Substitutions in a minibinder against a GvpL/GvpF gas vesicle protein

The target is a GvpL/GvpF family gas vesicle protein from Cyanobacteriota.

Target sequence: MSLYLYAILQAESLDLIKNLDLKGMNTQPVQFHSLPPFAIVYSESQQDRYLASRANLIAHETVLESLMKAIDPHQAVPLPLQFGLVVDEWEEVQRDLLIPYESKLKDLINNLIGKREVSVKLFWNQTEELNLAVAENEGLRQRREALVGKILSMDEAIAIGQELEAAIEQRQQIIVEAFINTLKPLSHDYAEGELLTESMIYNGSFLIDWDKEPEFAASVEDLDKQFENRLRIRYNDFTSPYNFVKFERE

Starting minibinder: SRYEEIKAKYKALLAPKAKRLLQLGRLIAYLGDKGDLSEVRREYARVKKQHDAIMRAYKAQLHREFGID

Folding the sequences together gives this model.
Amino acid sequence: MSLYLYAILQAESLDLIKNLDLKGMNTQPVQFHSLPPFAIVYSESQQDRYLASRANLIAHETVLESLMKAIDPHQAVPLPLQFGLVVDEWEEVQRDLLIPYESKLKDLINNLIGKREVSVKLFWNQTEELNLAVAENEGLRQRREALVGKILSMDEAIAIGQELEAAIEQRQQIIVEAFINTLKPLSHDYAEGELLTESMIYNGSFLIDWDKEPEFAASVEDLDKQFENRLRIRYNDFTSPYNFVKFERE
Amino acid sequence: SRYEEIKAKYKALLAPKAKRLLQLGRLIAYLGDKGDLSEVRREYARVKKQHDAIMRAYKAQLHREFGID
């Protein structure tokens, strides 16, 4: 029997969550183990490893989200641990995680108190944005007119494709810079993630004061209006702050 | 891990195909019916077939080794 670890708490935070009834990885009960000055949120595990499948990632994230919702964020915050952290016994947790990194763990937890991670993902319609780029660029319109009735060679196709790509990248940069310049000053920290689909043009994560989320959300909405119907925005007003936890075991 | 190695392998194979399809798709949309796009459309179809075959191989390997759909 092994231990799947979700999060680290300050030990005094256990009183805030002791009635929480959660299921975690493989529908196992979420449990709490006191190791002062900390406490560990965990489930018993019969597996040494977990695949980073969608179902497993959701189960892990759901536990973290439920913990964060159950605690007054101005009093305590669970420090999220990475997906898939499995250990064999509590002595290993003490020896390899808590004791060597006690000061660093306290600093990380304290940095998160009163704050949340929010994320902004921007998407656009590739075809619609191309049409706008051409409508607004006389050179691209003239070049298209010059090709009417002609056979397009691959060399010409490459050259035109590069010009189209440059025009699209410029439009993307304008939008992305507007979001960063508006939203980054509202935050304590900022990180960019990978673009995960062809239509995603921006993936930003922000560490903000918990109570300033309505102001942040209003700024996102104002930016959406600035760009009218060109964007589809996925705004997450609450997620585990993985992007702002810099914890490296040595 | 073996899972992450497989993901990285297929991501590296798929990324250039996806970029190529995006570039060709833009060109097709830009020109529409105004020029002869036979070569561009053939190239799009060729790369699309390659991309989809790689995607199928990836999904089959994940299913075979890890039971993932």

Every structure and outcome here is computed, and none comes from a measurement.

The first step is G35A, in the loop between the binder's helices, and the modelled interaction gets stronger. Gly35 only grazes target Leu147 and Lys150, and alanine adds just a light touch on Gly149. Nearby, binder Leu37 now rests against target Leu152. Alanine is less flexible than glycine, so it may help by steadying the loop. This variant becomes the running best.

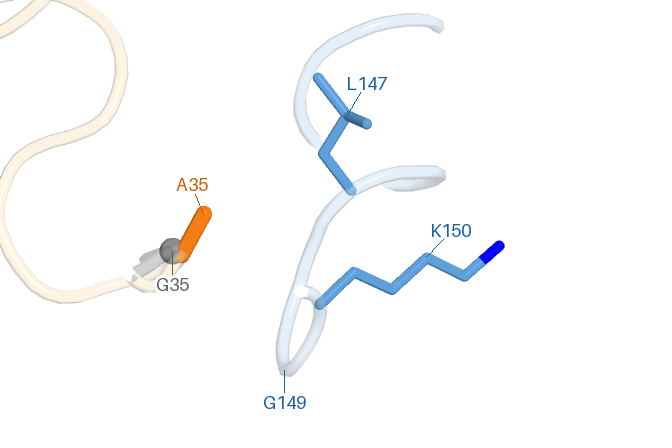
G35A beside target Leu147, Gly149 and Lys150, with the old side chain in gray, the new one in orange and target residues in blue. Throughout, dashed lines are the polar contacts of just the one model drawn; the description keeps to bonds found in a majority of the models.

Next comes E39D in the second helix, which leaves the prediction about level. The shorter acid lies against target Met154 just as glutamate does, so that contact does not seem to need the extra length. Glu39 stays.

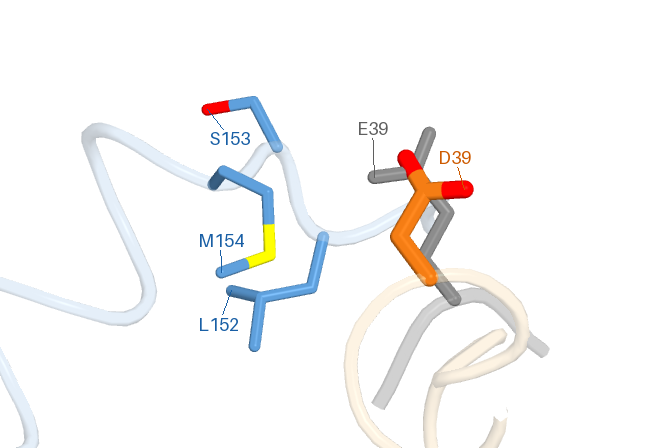
E39D with target Leu152, Ser153 and Met154.

Pairing L27I in the first helix with H51Y in the second outperforms the running best in silico. Leu27 sits against target Ala157 and Ile160, whereas isoleucine, which branches closer to the backbone, meets Ala157 and Gly161. Position 51 has no lasting target contact with either side chain. Some contacts disappear elsewhere, including binder Gln23's hydrogen bond to target Glu165, so the gain has no clear explanation and neither substitution can take the credit. Both are carried forward.

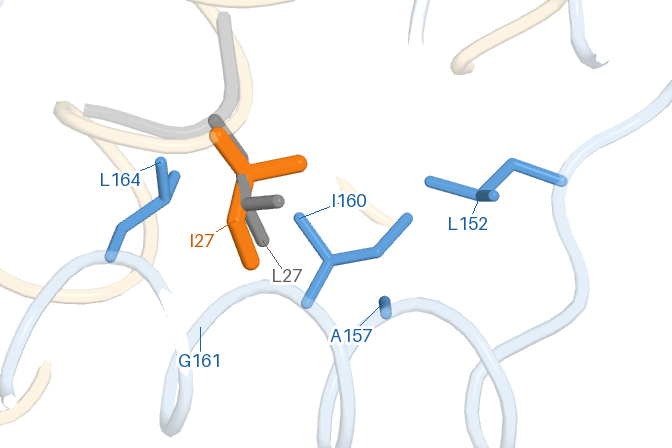
L27I among target Leu152, Ala157, Ile160, Gly161 and Leu164.

The combination of I27L and L31G is computed to be unfavorable. Leucine at 27 returns to target Ala157 and Ile160. Leu31, near the end of the first helix, covers target Arg144, Leu147 and Leu152, and glycine gives all of that up. Losing this hydrophobic cover is a plausible cause, though the reversal at 27 may contribute. Neither is kept.

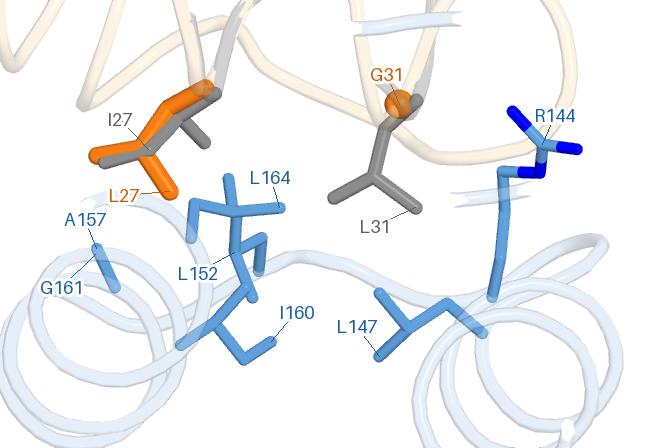
I27L and L31G with target Arg144, Leu147, Leu152, Ala157, Ile160, Gly161 and Leu164.

Y30F, in the first helix, makes little difference to predicted binding. The ring still nestles among target Val134, Leu140, Arg144, Ile160 and Leu164, but without the hydroxyl the side chain cannot hydrogen bond to the backbone of Leu140 and Arg144. The ring seems to matter more than those bonds, although new contacts from binder Leu22 and Arg26 to target Gln126 may compensate. The running best retains tyrosine.

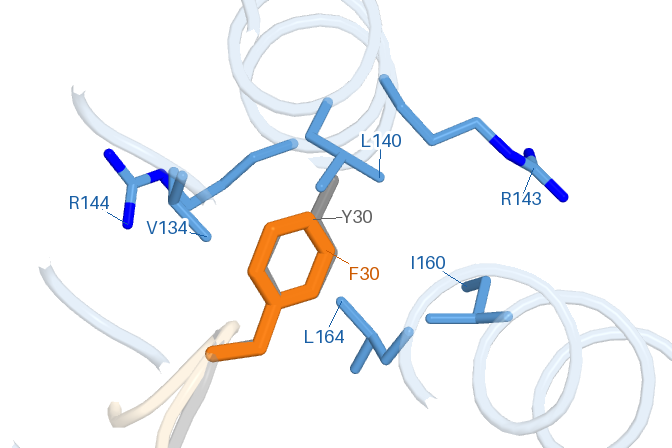
Y30F among target Val134, Leu140, Arg143, Arg144, Ile160 and Leu164.

With K7I, early in the first helix, the modelled interaction is essentially unchanged. Lysine only brushes target Ala52 and isoleucine makes no consistent contact, so there is apparently little to lose in this design. Lys7 remains.

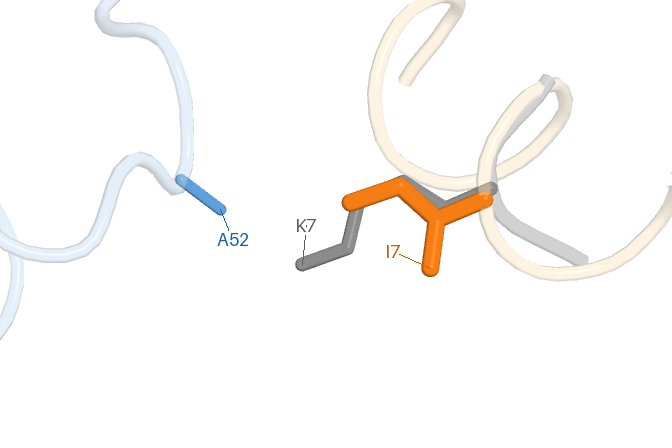
K7I near target Ala52.

F66L, at the end of the second helix, is computed to be roughly neutral. Phenylalanine leans on target Leu51, which the smaller leucine hardly reaches, suggesting that this contact contributes little. The substitution is not adopted.

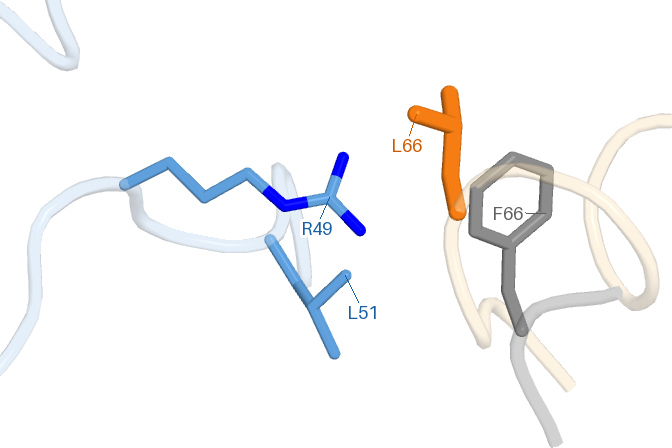
F66L beside target Arg49 and Leu51.

The next step combines L22Y and R26K in the first helix, and the variant is less likely to bind, by the model. Leu22 skims target Gln126, and tyrosine adds only a glancing contact with Ile168. Arg26 lies along target Leu130 and Ile168, while lysine keeps Ile168, loses Leu130 and hydrogen bonds to Gln126. Binder Gln23 also regains its bond to target Glu165. The polar gains may not repay the lost packing, but the tyrosine could equally be responsible. Both are dropped.

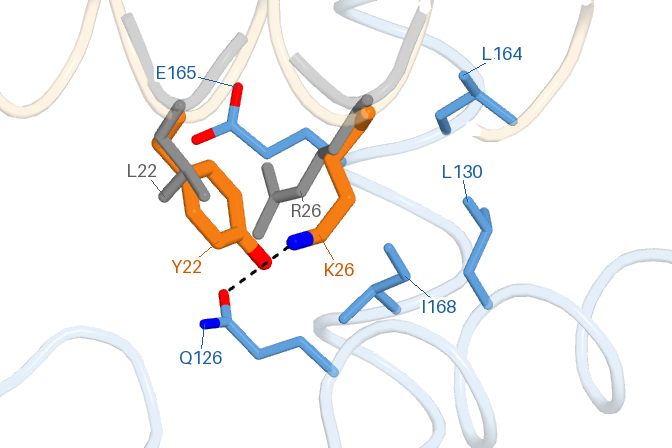
R26K and L22Y with target Gln126, Leu130, Leu164, Glu165 and Ile168.

L31D together with V40Y underperforms badly in silico. The variant has no reliably predicted placement on the target, so only the old contacts offer clues. Aspartate puts a charge where Leu31 meets target Leu147 and Leu152, which is probably costly even with Arg144 nearby. In the second helix, Val40 lightly touches target Leu152, Met154 and Ala157, and a bulky tyrosine might crowd them. The running best stands.

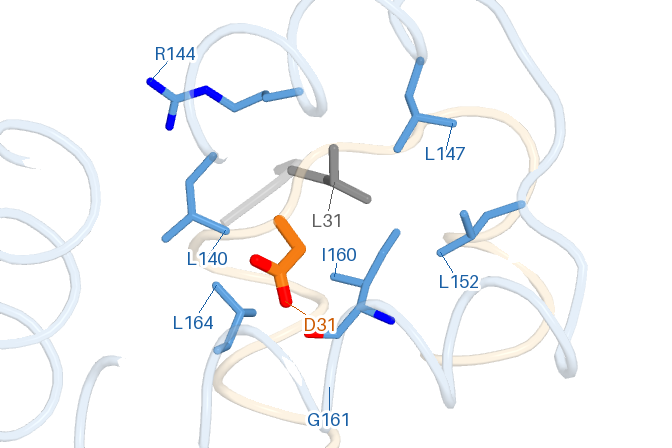
L31D laid onto the earlier design's pose, with target Leu140, Arg144, Leu147, Leu152, Ile160, Gly161 and Leu164.

When I27M is paired with E43Y, the modelled interaction gets weaker. Methionine keeps target Ala157 and trades Gly161 for Leu152 and Ile160. Position 43, in the second helix, contacts target Met154 before and after. Other contacts come and go, with binder Glu39 losing a hydrogen bond to the backbone of target Met154. That loss or methionine's flexibility might matter, but the contacts do not settle it. Neither substitution is retained.

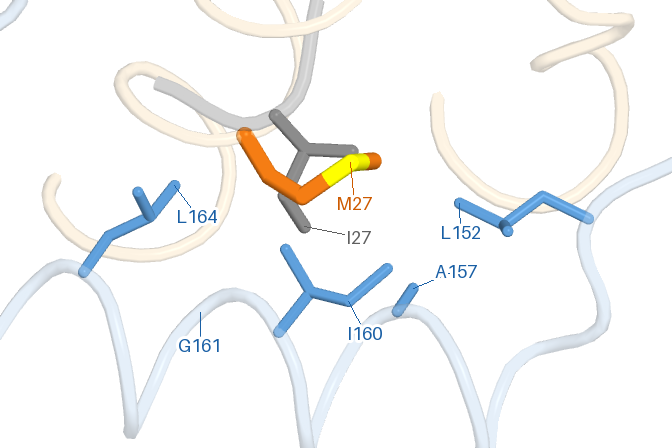
I27M among target Leu152, Ala157, Ile160, Gly161 and Leu164.

Y30L with G67L is computed to be strongly unfavorable. Leucine at 30 still reaches target Val134, Arg144 and Leu164, but loses Leu140, Ile160 and the hydrogen bonds. Since phenylalanine is tolerated, poorer filling of the pocket is the likely problem. Position 67, in the binder's tail, has no steady contact either way, though replacing its glycine could strain the backbone. The pair is discarded.

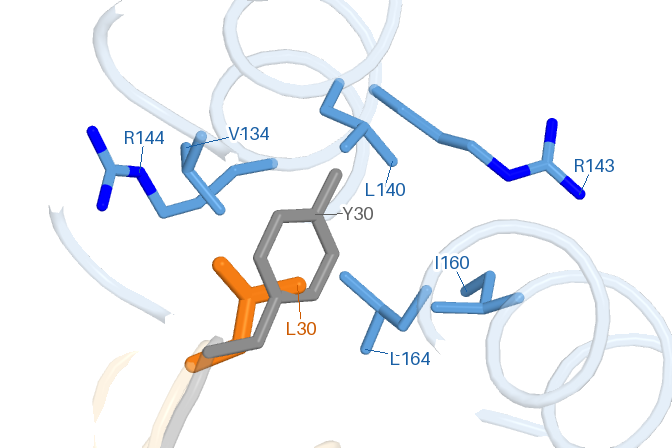
Y30L with target Val134, Leu140, Arg143, Arg144, Ile160 and Leu164.

R26L on its own makes the design more likely to bind, by the model. Leucine keeps arginine's contacts with target Leu130 and Ile168 and adds Gln126, Leu164 and Glu165. This largely hydrophobic patch appears to suit a compact nonpolar side chain better than a long charged one. Elsewhere, binder Lys7 forms a salt bridge with target Glu194, and binder Lys19 and Leu22 settle against target Glu165, while binder Tyr3 and Phe66 let go of target Leu51. Leu26 joins the running best.

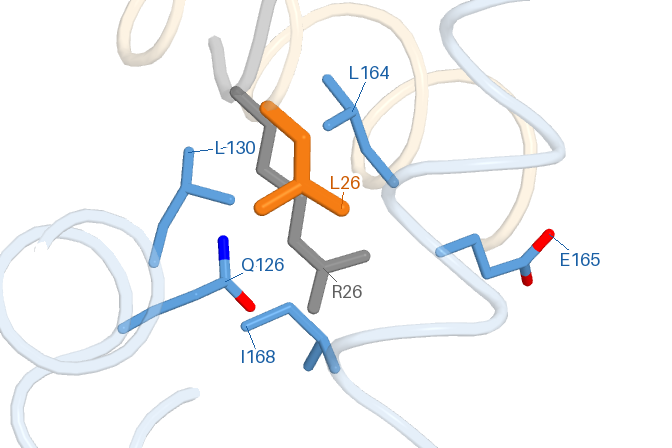
R26L among target Gln126, Leu130, Leu164, Glu165 and Ile168.

A variant carrying L26R and L31A underperforms in silico. Arginine falls back to target Leu130 and Ile168, and the salt bridges from binder Lys7 and Lys19 vanish. Ala31 scarcely reaches target Leu147, where leucine presses on both it and Arg144. Undoing the previous step could explain the decline by itself, so alanine's share is uncertain. Both leucines stay.

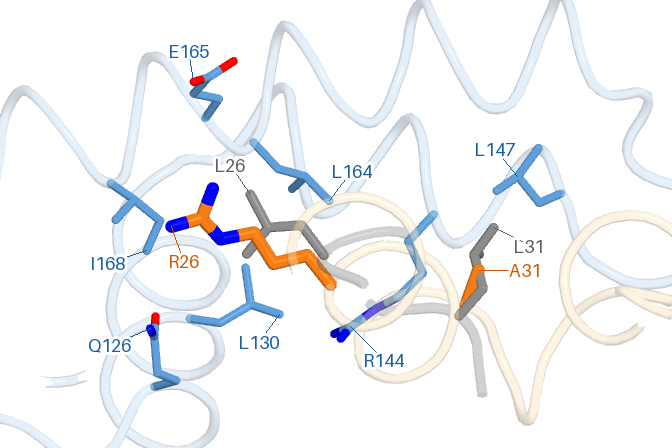
L26R and L31A with target Gln126, Leu130, Arg144, Leu147, Leu164, Glu165 and Ile168.

Introducing A29S and Y30F side by side leaves predicted binding about where it is. Serine turns alanine's faint contact with target Thr127 into a hydrogen bond, while phenylalanine keeps the ring's packing and loses the hydrogen bonds at 30. This again fits the ring doing most of the work, though opposing effects could cancel. The running best is unchanged.

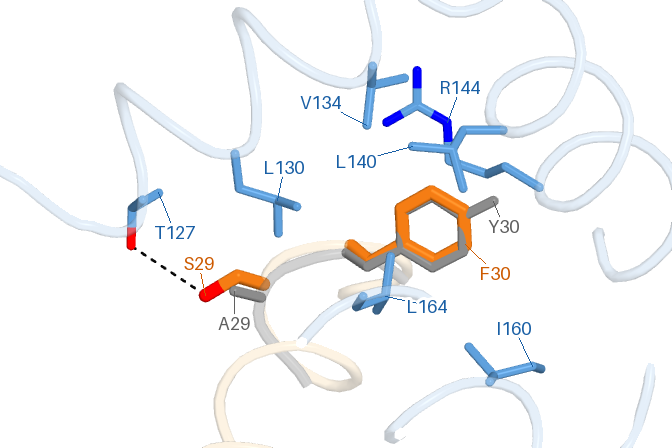
Y30F and A29S with target Thr127, Leu130, Val134, Leu140, Arg144, Ile160 and Leu164.

A18S plus Y30R makes the design far less likely to bind, by the model, and no dependable complex emerges. Ala18, in the first helix, has no regular target contact, so suspicion falls on position 30. Arginine would remove the ring and bring a positive charge into a mostly hydrophobic pocket beside target Arg144. The serine's effect is not separated out, and neither is kept.

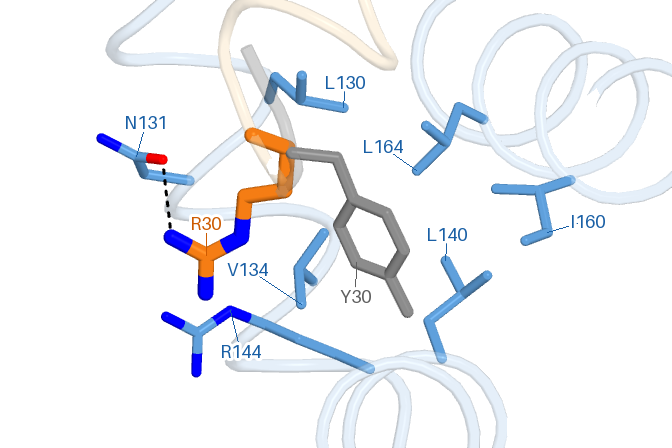
Y30R with target Leu130, Asn131, Val134, Leu140, Arg144, Ile160 and Leu164.

With Q23A in the first helix and K34F in the loop, the modelled interaction gets much weaker. Gln23 fits against target Gly161 and Glu165 and hydrogen bonds to the latter, whereas alanine only grazes them. Phe34 preserves lysine's contact with target Arg144 and its backbone bond to Gly149, and adds Val148. The visible loss is at 23, but removing the loop's charge may also hurt. Both are set aside.

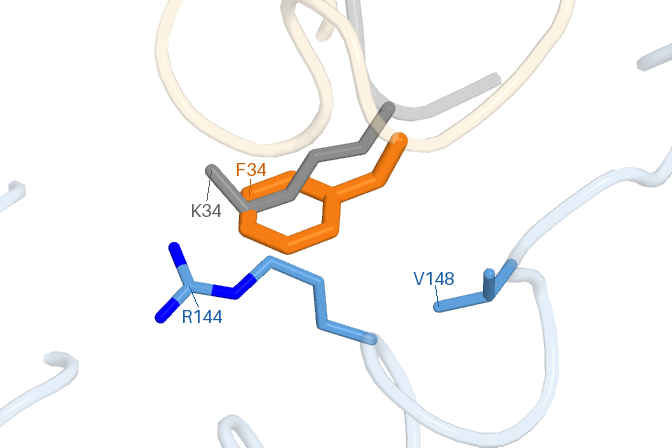
K34F beside target Arg144 and Val148.

The best design overall carries R26L, L27I, G35A and H51Y, and it far outperforms the start in silico, with a confidently predicted interface.

Final sequence: SRYEEIKAKYKALLAPKAKRLLQLGLIIAYLGDKADLSEVRREYARVKKQYDAIMRAYKAQLHREFGID

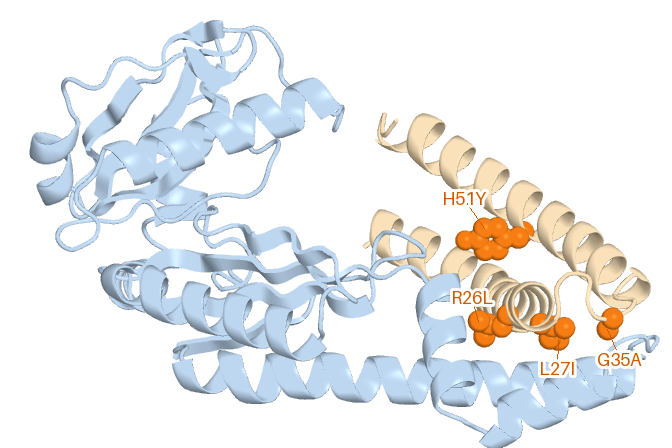
The whole final complex, with the target in pale blue, the binder in pale orange and side chains that differ from the start as orange spheres.

Against this target, the predictions favor a hydrophobic face on the binder's first helix. Position 30 wants an aromatic ring, tyrosine or phenylalanine, in the pocket formed by target Val134, Leu140, Arg144, Ile160 and Leu164. Position 26 prefers leucine to arginine against target Leu130, Leu164 and Ile168. Isoleucine at 27 and leucine at 31 complete the face, and Gln23 offers a hydrogen bond to target Glu165, though support for these three comes only from paired substitutions.

In the binder's loop, the predictions favor alanine over glycine at 35, with Lys34 and Asp36 making backbone hydrogen bonds to target Gly149, Lys150 and Leu152. The single substitutions tried at binder positions 7, 39 and 66 matter little. The changes to avoid are those found in the poorer predicted variants, chiefly a nonaromatic residue at 30, a small or charged one at 31, and Q23A combined with K34F.